Mutational analysis of a minibinder against biotrophy-associated secreted protein 4

The surface covered on biotrophy-associated secreted protein 4 of Pyricularia comprised β-strands, one side of a helix and several adjoining loops. A 79-residue minibinder lay across it with its second and third helices. All structures and outcomes were computed, each effect being derived by comparing predicted interfaces, and nothing was measured.

Target sequence: MQLSFSAIAILLAFAVNHATADSHQNLVCVRTYPDNNSAENLEATRCACDWLKKNGKCDDCTIWENRLCHSDAKSLDGNEFEDACVRKCPNLGATGSSIPPA

Starting binder sequence: SIEDRFLDLFRRYRREDPGFRDVAANFRRNFDNYLRKTERKIARARSPEEAREIRRRYEEFLRMLYDDFRRAYERYLAA

Computed backbone of the complex, before any changes:
């Protein structure tokens, strides 16, 4: 039995930050329950929204409708907001984030 | 029932703690949304056994939602 060896090239690509496809006007933190049932979590959303604003990640973020984090400038990065929901604002029950329905 | 306990807690804080009102309204929306989903699933159930399993999962969700709601209220009171 013959095995071919391939050279393994480790390519470290720099991630180019784009304020485009993952940039949002509205985001919410969510709690996922069994059966992939995601539910909005306002407590975490308030915390994440405030954290991003205070840390220079979203200068114009505010809570709208007592429900969601809003940026007129569309400055909400999806990855940073989700990290804020789960890691910067721990113990509030959020497990992720979502684009809220209109 | 767990539904009754959830609704009792919602009524109590709404009267006594207006500063918690929006967080509690969020839990109420989550309750209402999942109830609607559950009703649709039961309507489409292909057997009584499937309907019973859907109801069991609904009650599991309610227990978790109630626990989350209670913890949120406790955090509010401690703040």
């Amino acid at each position: 039995m013959q095995l071919s060896f391939s050279a393994i090239a480790i390519l470290l690509a720099f991630a180019v930050n784009h304020a485009t496809a993952d940039s949002h006007q509205n985001l919410v933190c969510v709690r996922t329950y069994p059966d992939n049932n995601s539910a909005e979590n306002l407590e975490a959303t308030r915390c994440a929204c405030d954290w991003l604003k205070k840390n220079g990640k979203c200068d114009d973020c505010t809570i709208w409708e007592n429900r969601l984090c809003h940026s007129d400038a569309k400055s909400l990065d999806g990855n940073e907001f989700e990290d804020a929901c789960v890691r910067k604002c721990p113990n509030l029950g959020a497990t992720g984030s979502s684009i809220p329905p209109a | 029932s767990i539904e009754d306990r959830f609704l009792d807690l919602f009524r109590r804080y709404r009267r006594e703690d207006p500063g918690f009102r929006d967080v509690a309204a969020n839990f109420r929306r989550n309750f209402d949304n999942y109830l609607r989903k559950t009703e649709r699933k039961i309507a489409r159930a292909r057997s009584p056994e499937e309907a019973r399993e859907i109801r069991r999962r609904y009650e599991e969700f309610l227990r978790m939602l109630y626990d989350d709601f209670r913890r949120a209220y406790e955090r509010y009171l401690a703040a």

The target's strands presented Y33, N37, A39 and E40 amid charged residues, including R31, D35, E43 and R46. Each variant was built on, and compared with, the best design so far, termed the reference. Mutated positions always belong to the binder.

(1) The mutation evaluated was N26->S, and the resulting binder was predicted to be about as tight as the reference. In helix 2, asparagine had hydrogen-bonded to the backbone of target E40 and L42. The shorter serine kept only the packing against L42, suggesting that those bonds contributed little net benefit.

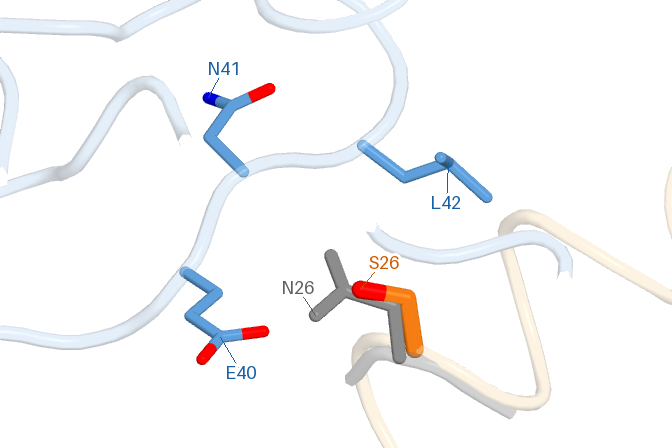
N26->S near target E40, N41 and L42, with the old side chain gray, the new one orange and target residues blue. The close-ups each come from a single predicted structure, whose polar contacts are dashed; the discussion ignores those that don't recur across predictions.

(2) The mutations were K37->A, R57->D, E60->K and M64->F, and their predicted effect was a looser hold. Alanine gave up a hydrogen bond to target N37, K60 made no steady contact, and phenylalanine packed on target Y33 and P34 as methionine had. D57 replaced a salt bridge to target D35 with a like charge, a plausible though unisolated cause.

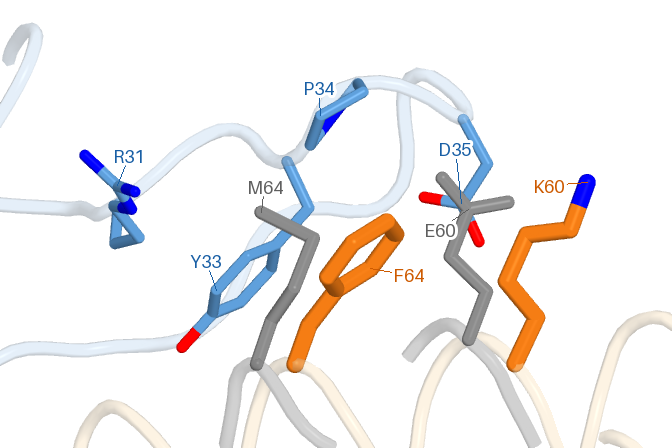
M64->F and E60->K near target R31, Y33, P34 and D35.

(3) Judged against the reference, the modelled hold of the A25->G, N26->V, M64->N, Y76->F variant was firmer. Valine traded backbone hydrogen bonds for packing on target E40, L42 and R67, whose aliphatic portions may suit a nonpolar partner. N64 retained target Y33 but not P34, while positions 25 and 76 made no steady contact. No mutation could be credited alone, and all four entered the new reference.

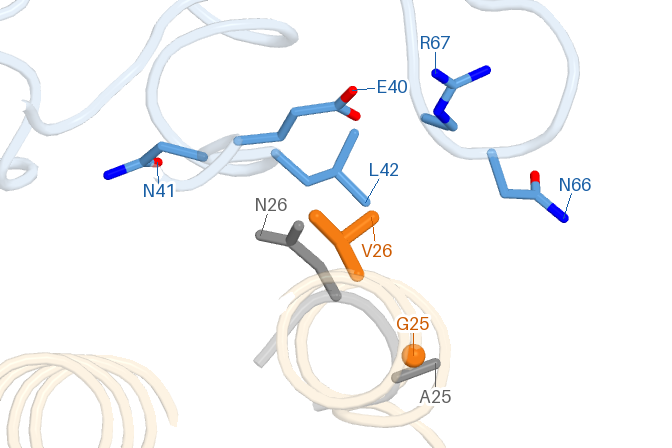
N26->V and A25->G near target E40, L42, N66 and R67.

(4) The R29->K, N30->S, Y34->S, D68->N mutant looked like a large step backward in predicted binding. The model could not place it reliably. In the reference, R29 had lain against target R67, N30 had bonded to the E40 backbone, Y34 to N37, and D68 to R31 and Y33. Weakening several attachments together may have been too much.

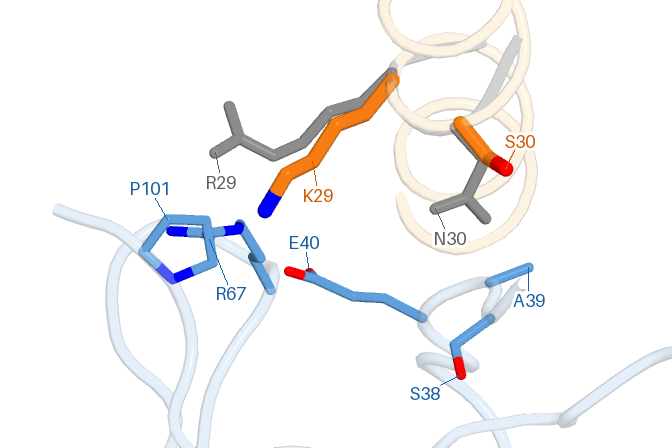
R29->K and N30->S, overlaid on the reference pose, near target A39, E40 and R67.

(5) Given V23->L, R29->D, N30->D and L65->F, the binder was expected to bind far worse. No dependable complex emerged. V23 had packed on target L42 and E43, and L65 had grazed Y33 and A39, so larger residues may have crowded them. Aspartate at 30 would also bring a negative charge close to target E40.

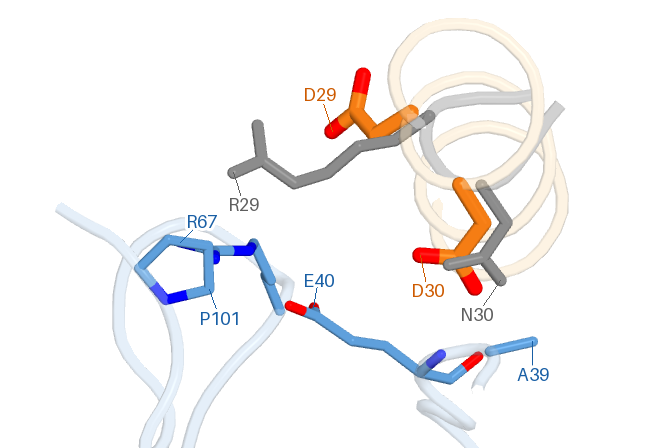
N30->D and R29->D, overlaid on the reference pose, near target A39, E40 and R67.

(6) A72->R gave a far worse predicted binder. Alanine in helix 3 had only brushed target E43. Although arginine might have paired with that acid, the binding mode became uncertain, perhaps because there was no room for a long side chain.

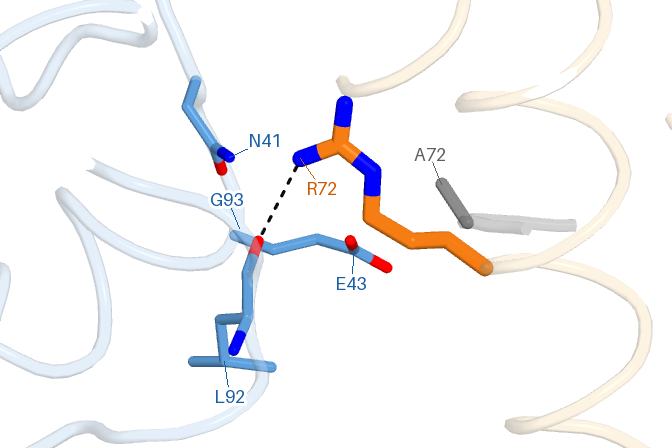
A72->R near target N41, E43, L92 and G93.

(7) The mutation under evaluation was D17->N, and the result was a tighter predicted binder than the reference. This loop position made no steady target contact before or after losing its charge, so the contacts did not explain the gain. The variant became the reference.

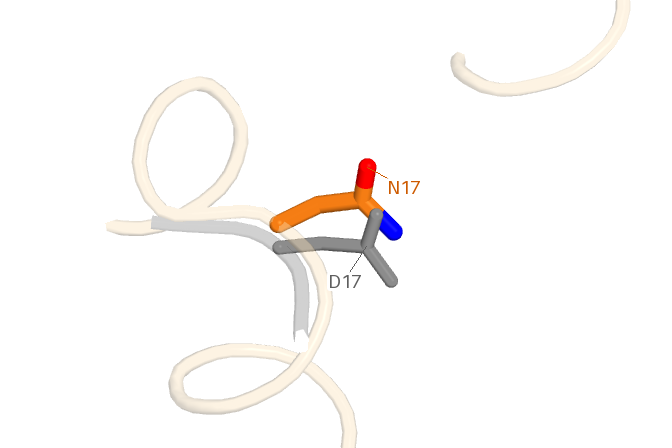
D17->N, with no target residue close enough to be drawn.

(8) The mutation was D8->A, and the computed hold was neither tighter nor looser. Neither residue engaged the target from this position in helix 1. Removing an acid was evidently not beneficial everywhere, and D8 was retained.

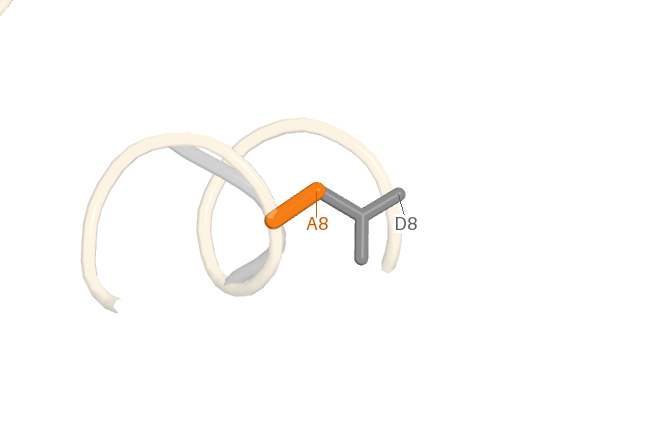
D8->A, with no target residue near enough to be shown.

(9) Relative to the reference, the predicted hold of the R57->Y variant was much looser. Tyrosine in helix 3 still packed on target D35 but could not reproduce arginine's salt bridge. Binder Y34 switched its hydrogen bond from target N37 to D35, and F61 lost its packing on N37. The missing charge and this rearrangement could both have contributed.

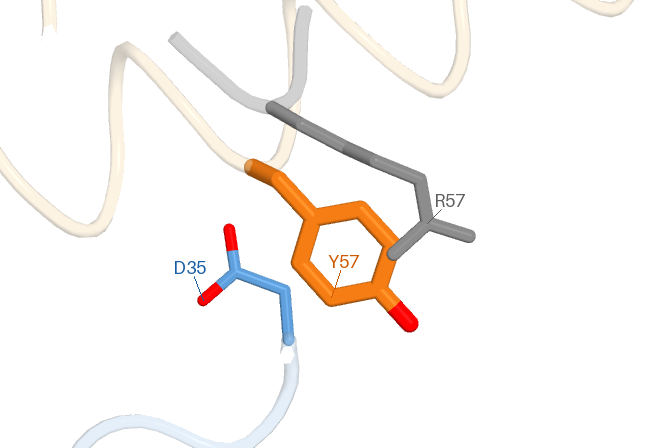
R57->Y beside target D35.

(10) The N30->F, N64->R, D68->L, R75->K mutant appeared, in the model, to be a major setback. Its placement was unreliable. Nonpolar residues at 30 and 68 could not supply the side-chain bonds to target E40, R31 and Y33, and the original contacts of N64 with Y33 and R75 with E43 were also at stake.

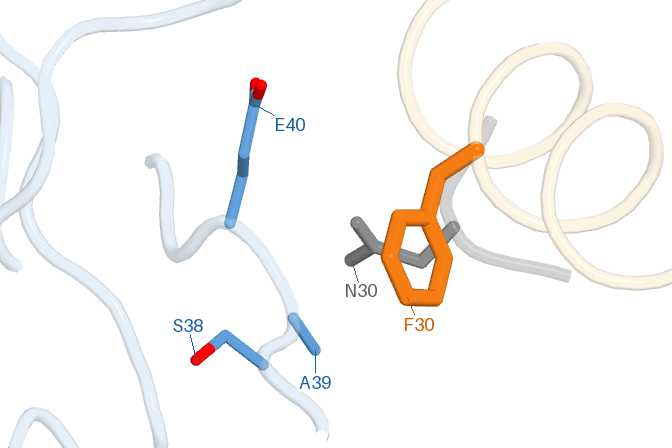
N30->F, overlaid on the reference pose, near target S38, A39 and E40.

(11) With D68->E, the binder was predicted to bind much worse. Glutamate preserved the salt bridge to target R31 but lost both the hydrogen bond and the packing with Y33. Charge alone therefore seemed insufficient in this part of helix 3: one extra methylene apparently prevented the acid from serving both partners.

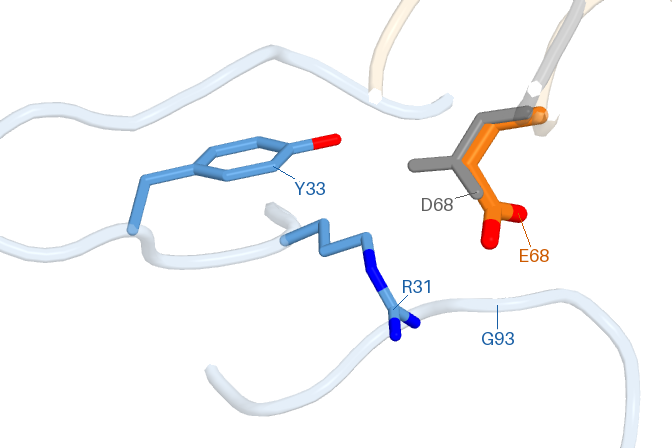
D68->E near target R31, Y33 and G93.

(12) V26->N, N30->Q, R57->A and N64->A together gave a much worse modelled binder. N26 regained a bond to the target's E40 backbone but lost the packing on E40 and R67, and A57 no longer reached D35. Q30 kept its backbone bond and A64 still touched target Y33, so suspicion fell mainly on positions 26 and 57.

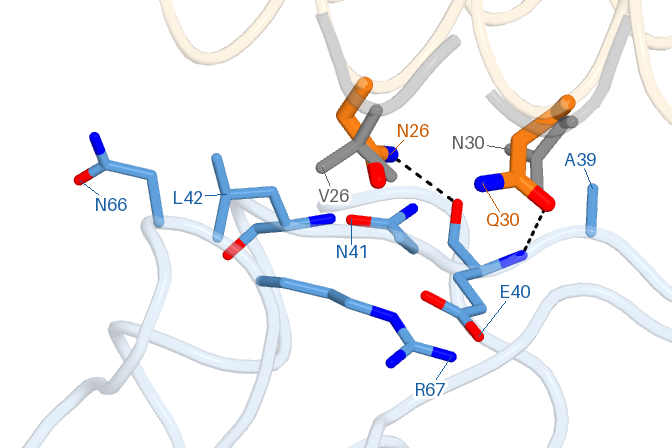
V26->N and N30->Q near target A39, E40, L42 and R67.

(13) The mutation examined was R75->K, which yielded a looser predicted binder than the reference. Arginine in helix 3 had formed a salt bridge with target E43 while packing on L92 and bonding to its backbone. Lysine kept the charge but made only a backbone bond to target N91, possibly because it lacked arginine's reach and broad guanidinium group.

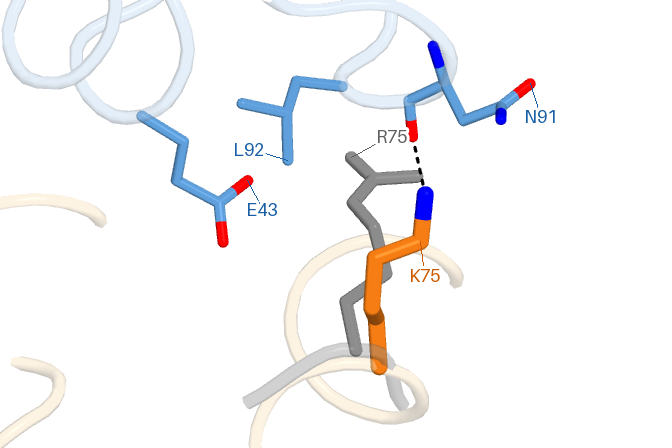
R75->K near target E43, N91 and L92.

(14) The mutations were Y34->G, E60->H, N64->M and A72->Y, and the predicted effect was a far looser hold. No reliable complex was obtained. Glycine removed the side chain that had bonded to target N37 and could have destabilized helix 2, while tyrosine again put bulk at 72. Changes at 60 and 64, formerly near target D35 and Y33, could not be assessed separately.

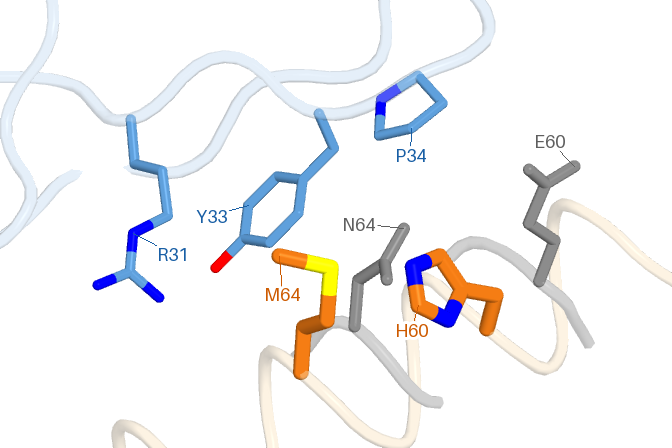
N64->M and E60->H near target R31, Y33 and P34.

(15) Against the reference, the computed hold of the D22->E, R57->K, E60->Q, F61->M variant was neither firmer nor looser. E22 kept the salt bridge to target R46, and methionine packed on Y33 and N37 as phenylalanine had. K57 scarcely reached target D35, but Q60 removed a like charge near that residue, which may have offset the loss. The reference stood.

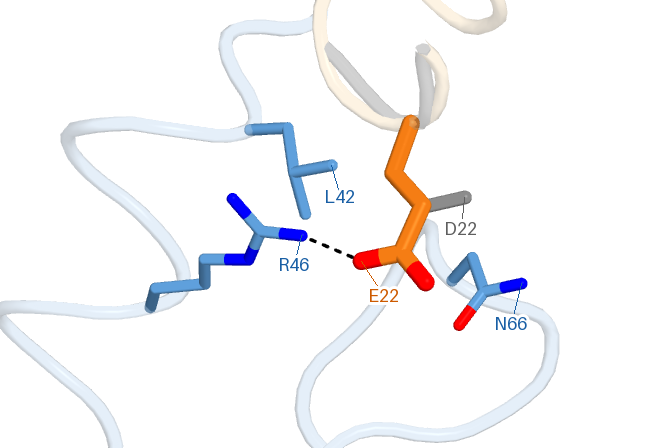
D22->E near target L42, R46 and N66.

(16) The L65->R mutant looked like a substantial step backward in predicted affinity. Leucine in helix 3 had only lightly touched target Y33 and A39, yet with arginine the model found no convincing arrangement. A long, charged side chain may have been hard to bury there, or may have disturbed the binder's own packing.

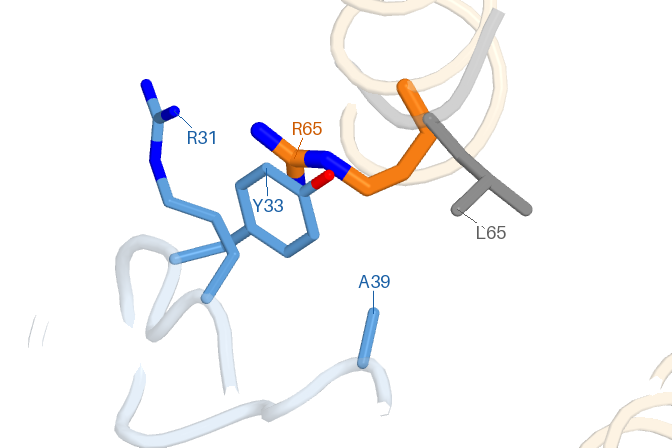
L65->R, overlaid on the reference pose, near target R31, Y33 and A39.

(17) Given K37->L, the binder was expected to bind no differently. Lysine in helix 2 had bonded to target N37 in the starting design but had no steady partner in the reference. Leucine found none either and was not adopted.

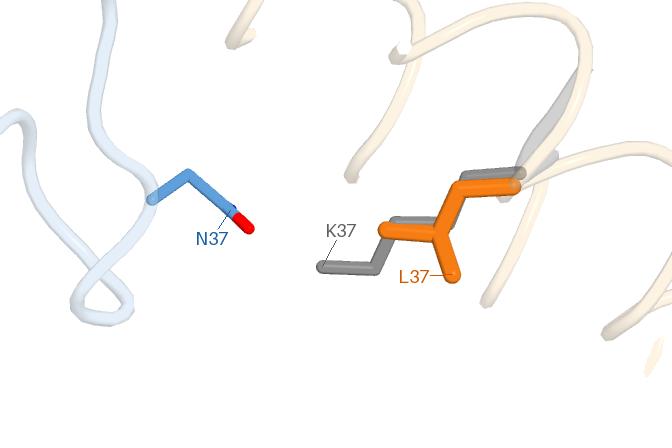
K37->L near target N37.

(18) D22->E, Y34->A, N64->Y and R75->I together left predicted binding about unchanged. E22 again paired with target R46. A34 lost target N37, and I75 lost the E43 salt bridge but, unlike lysine, preserved packing on L92. Y64 covered target P34 as well as Y33, perhaps compensating. Y34 and R75 were thus replaceable in this combination, although none of the mutations was carried forward.

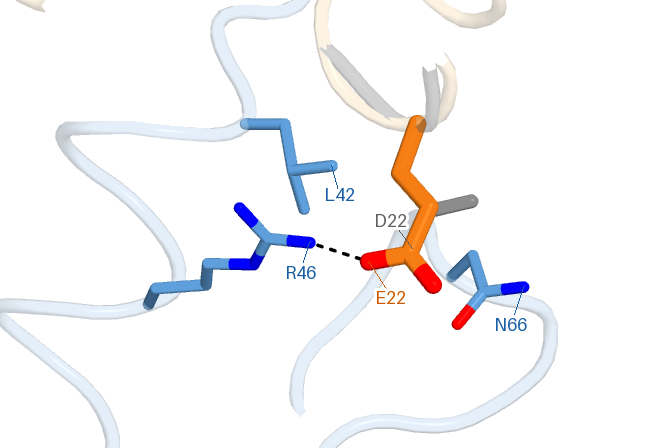
D22->E beside target L42, R46 and N66.

(19) The mutation evaluated was L65->D, and the resulting binder was predicted to be far looser than the reference. Aspartate replaced leucine's light nonpolar contact with target Y33 and A39, and the complex could no longer be modelled with confidence. That both charges fared badly suggested a need for a nonpolar residue here.

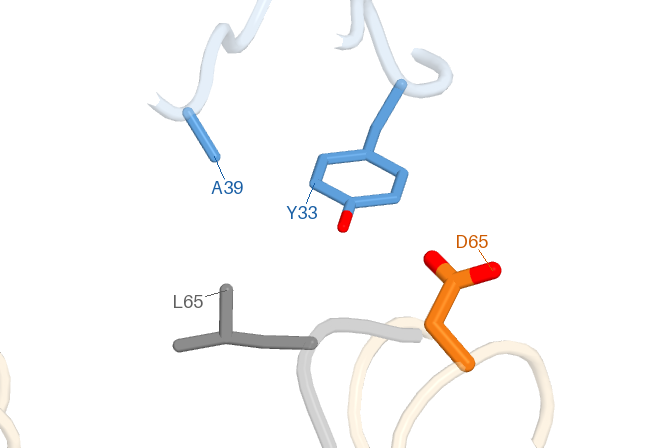
L65->D, overlaid on the reference pose, near target Y33 and A39.

The best design overall was variant 7, which carried D17->N, A25->G, N26->V, M64->N and Y76->F. Its interface was confidently modelled, and it was predicted to bind better than the starting design.

Final binder sequence: SIEDRFLDLFRRYRRENPGFRDVAGVFRRNFDNYLRKTERKIARARSPEEAREIRRRYEEFLRNLYDDFRRAYERFLAA

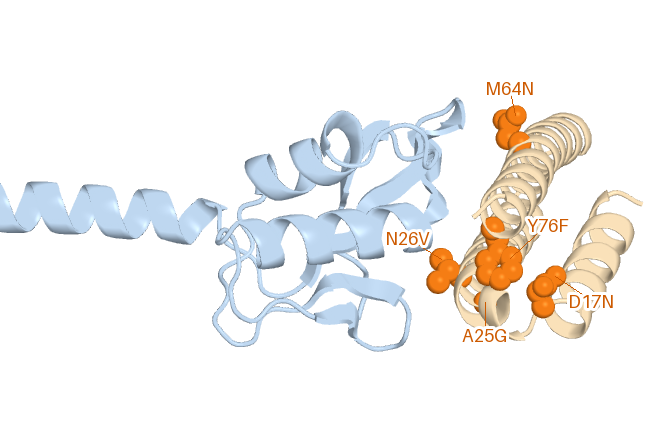
The final complex, with the target pale blue, the binder pale orange and side chains that differ from the start as orange spheres.

The predictions favored a binder that met the target's charges with side chains of the right reach. Helix 3 was best served by aspartate at 68, engaging both R31 and Y33, arginine at 57 against D35, and arginine rather than lysine at 75, between E43 and L92. The two arginines were replaced without loss only alongside other mutations. Phenylalanine or methionine at 61 covered target Y33 and N37, while 64 accommodated varied side chains.

In helix 2, the favored arrangement was an acid at 22 facing target R46, valines at 23 and 26 around L42, and an amide at 30 bonding to the E40 backbone, although none was tested in isolation. Away from the interface, asparagine was preferred to aspartate at 17. The predictions argued against charge at 65, bulk at 72, tyrosine at 57 and a longer acid at 68, and showed that even positions with little target contact could not be assumed free to vary.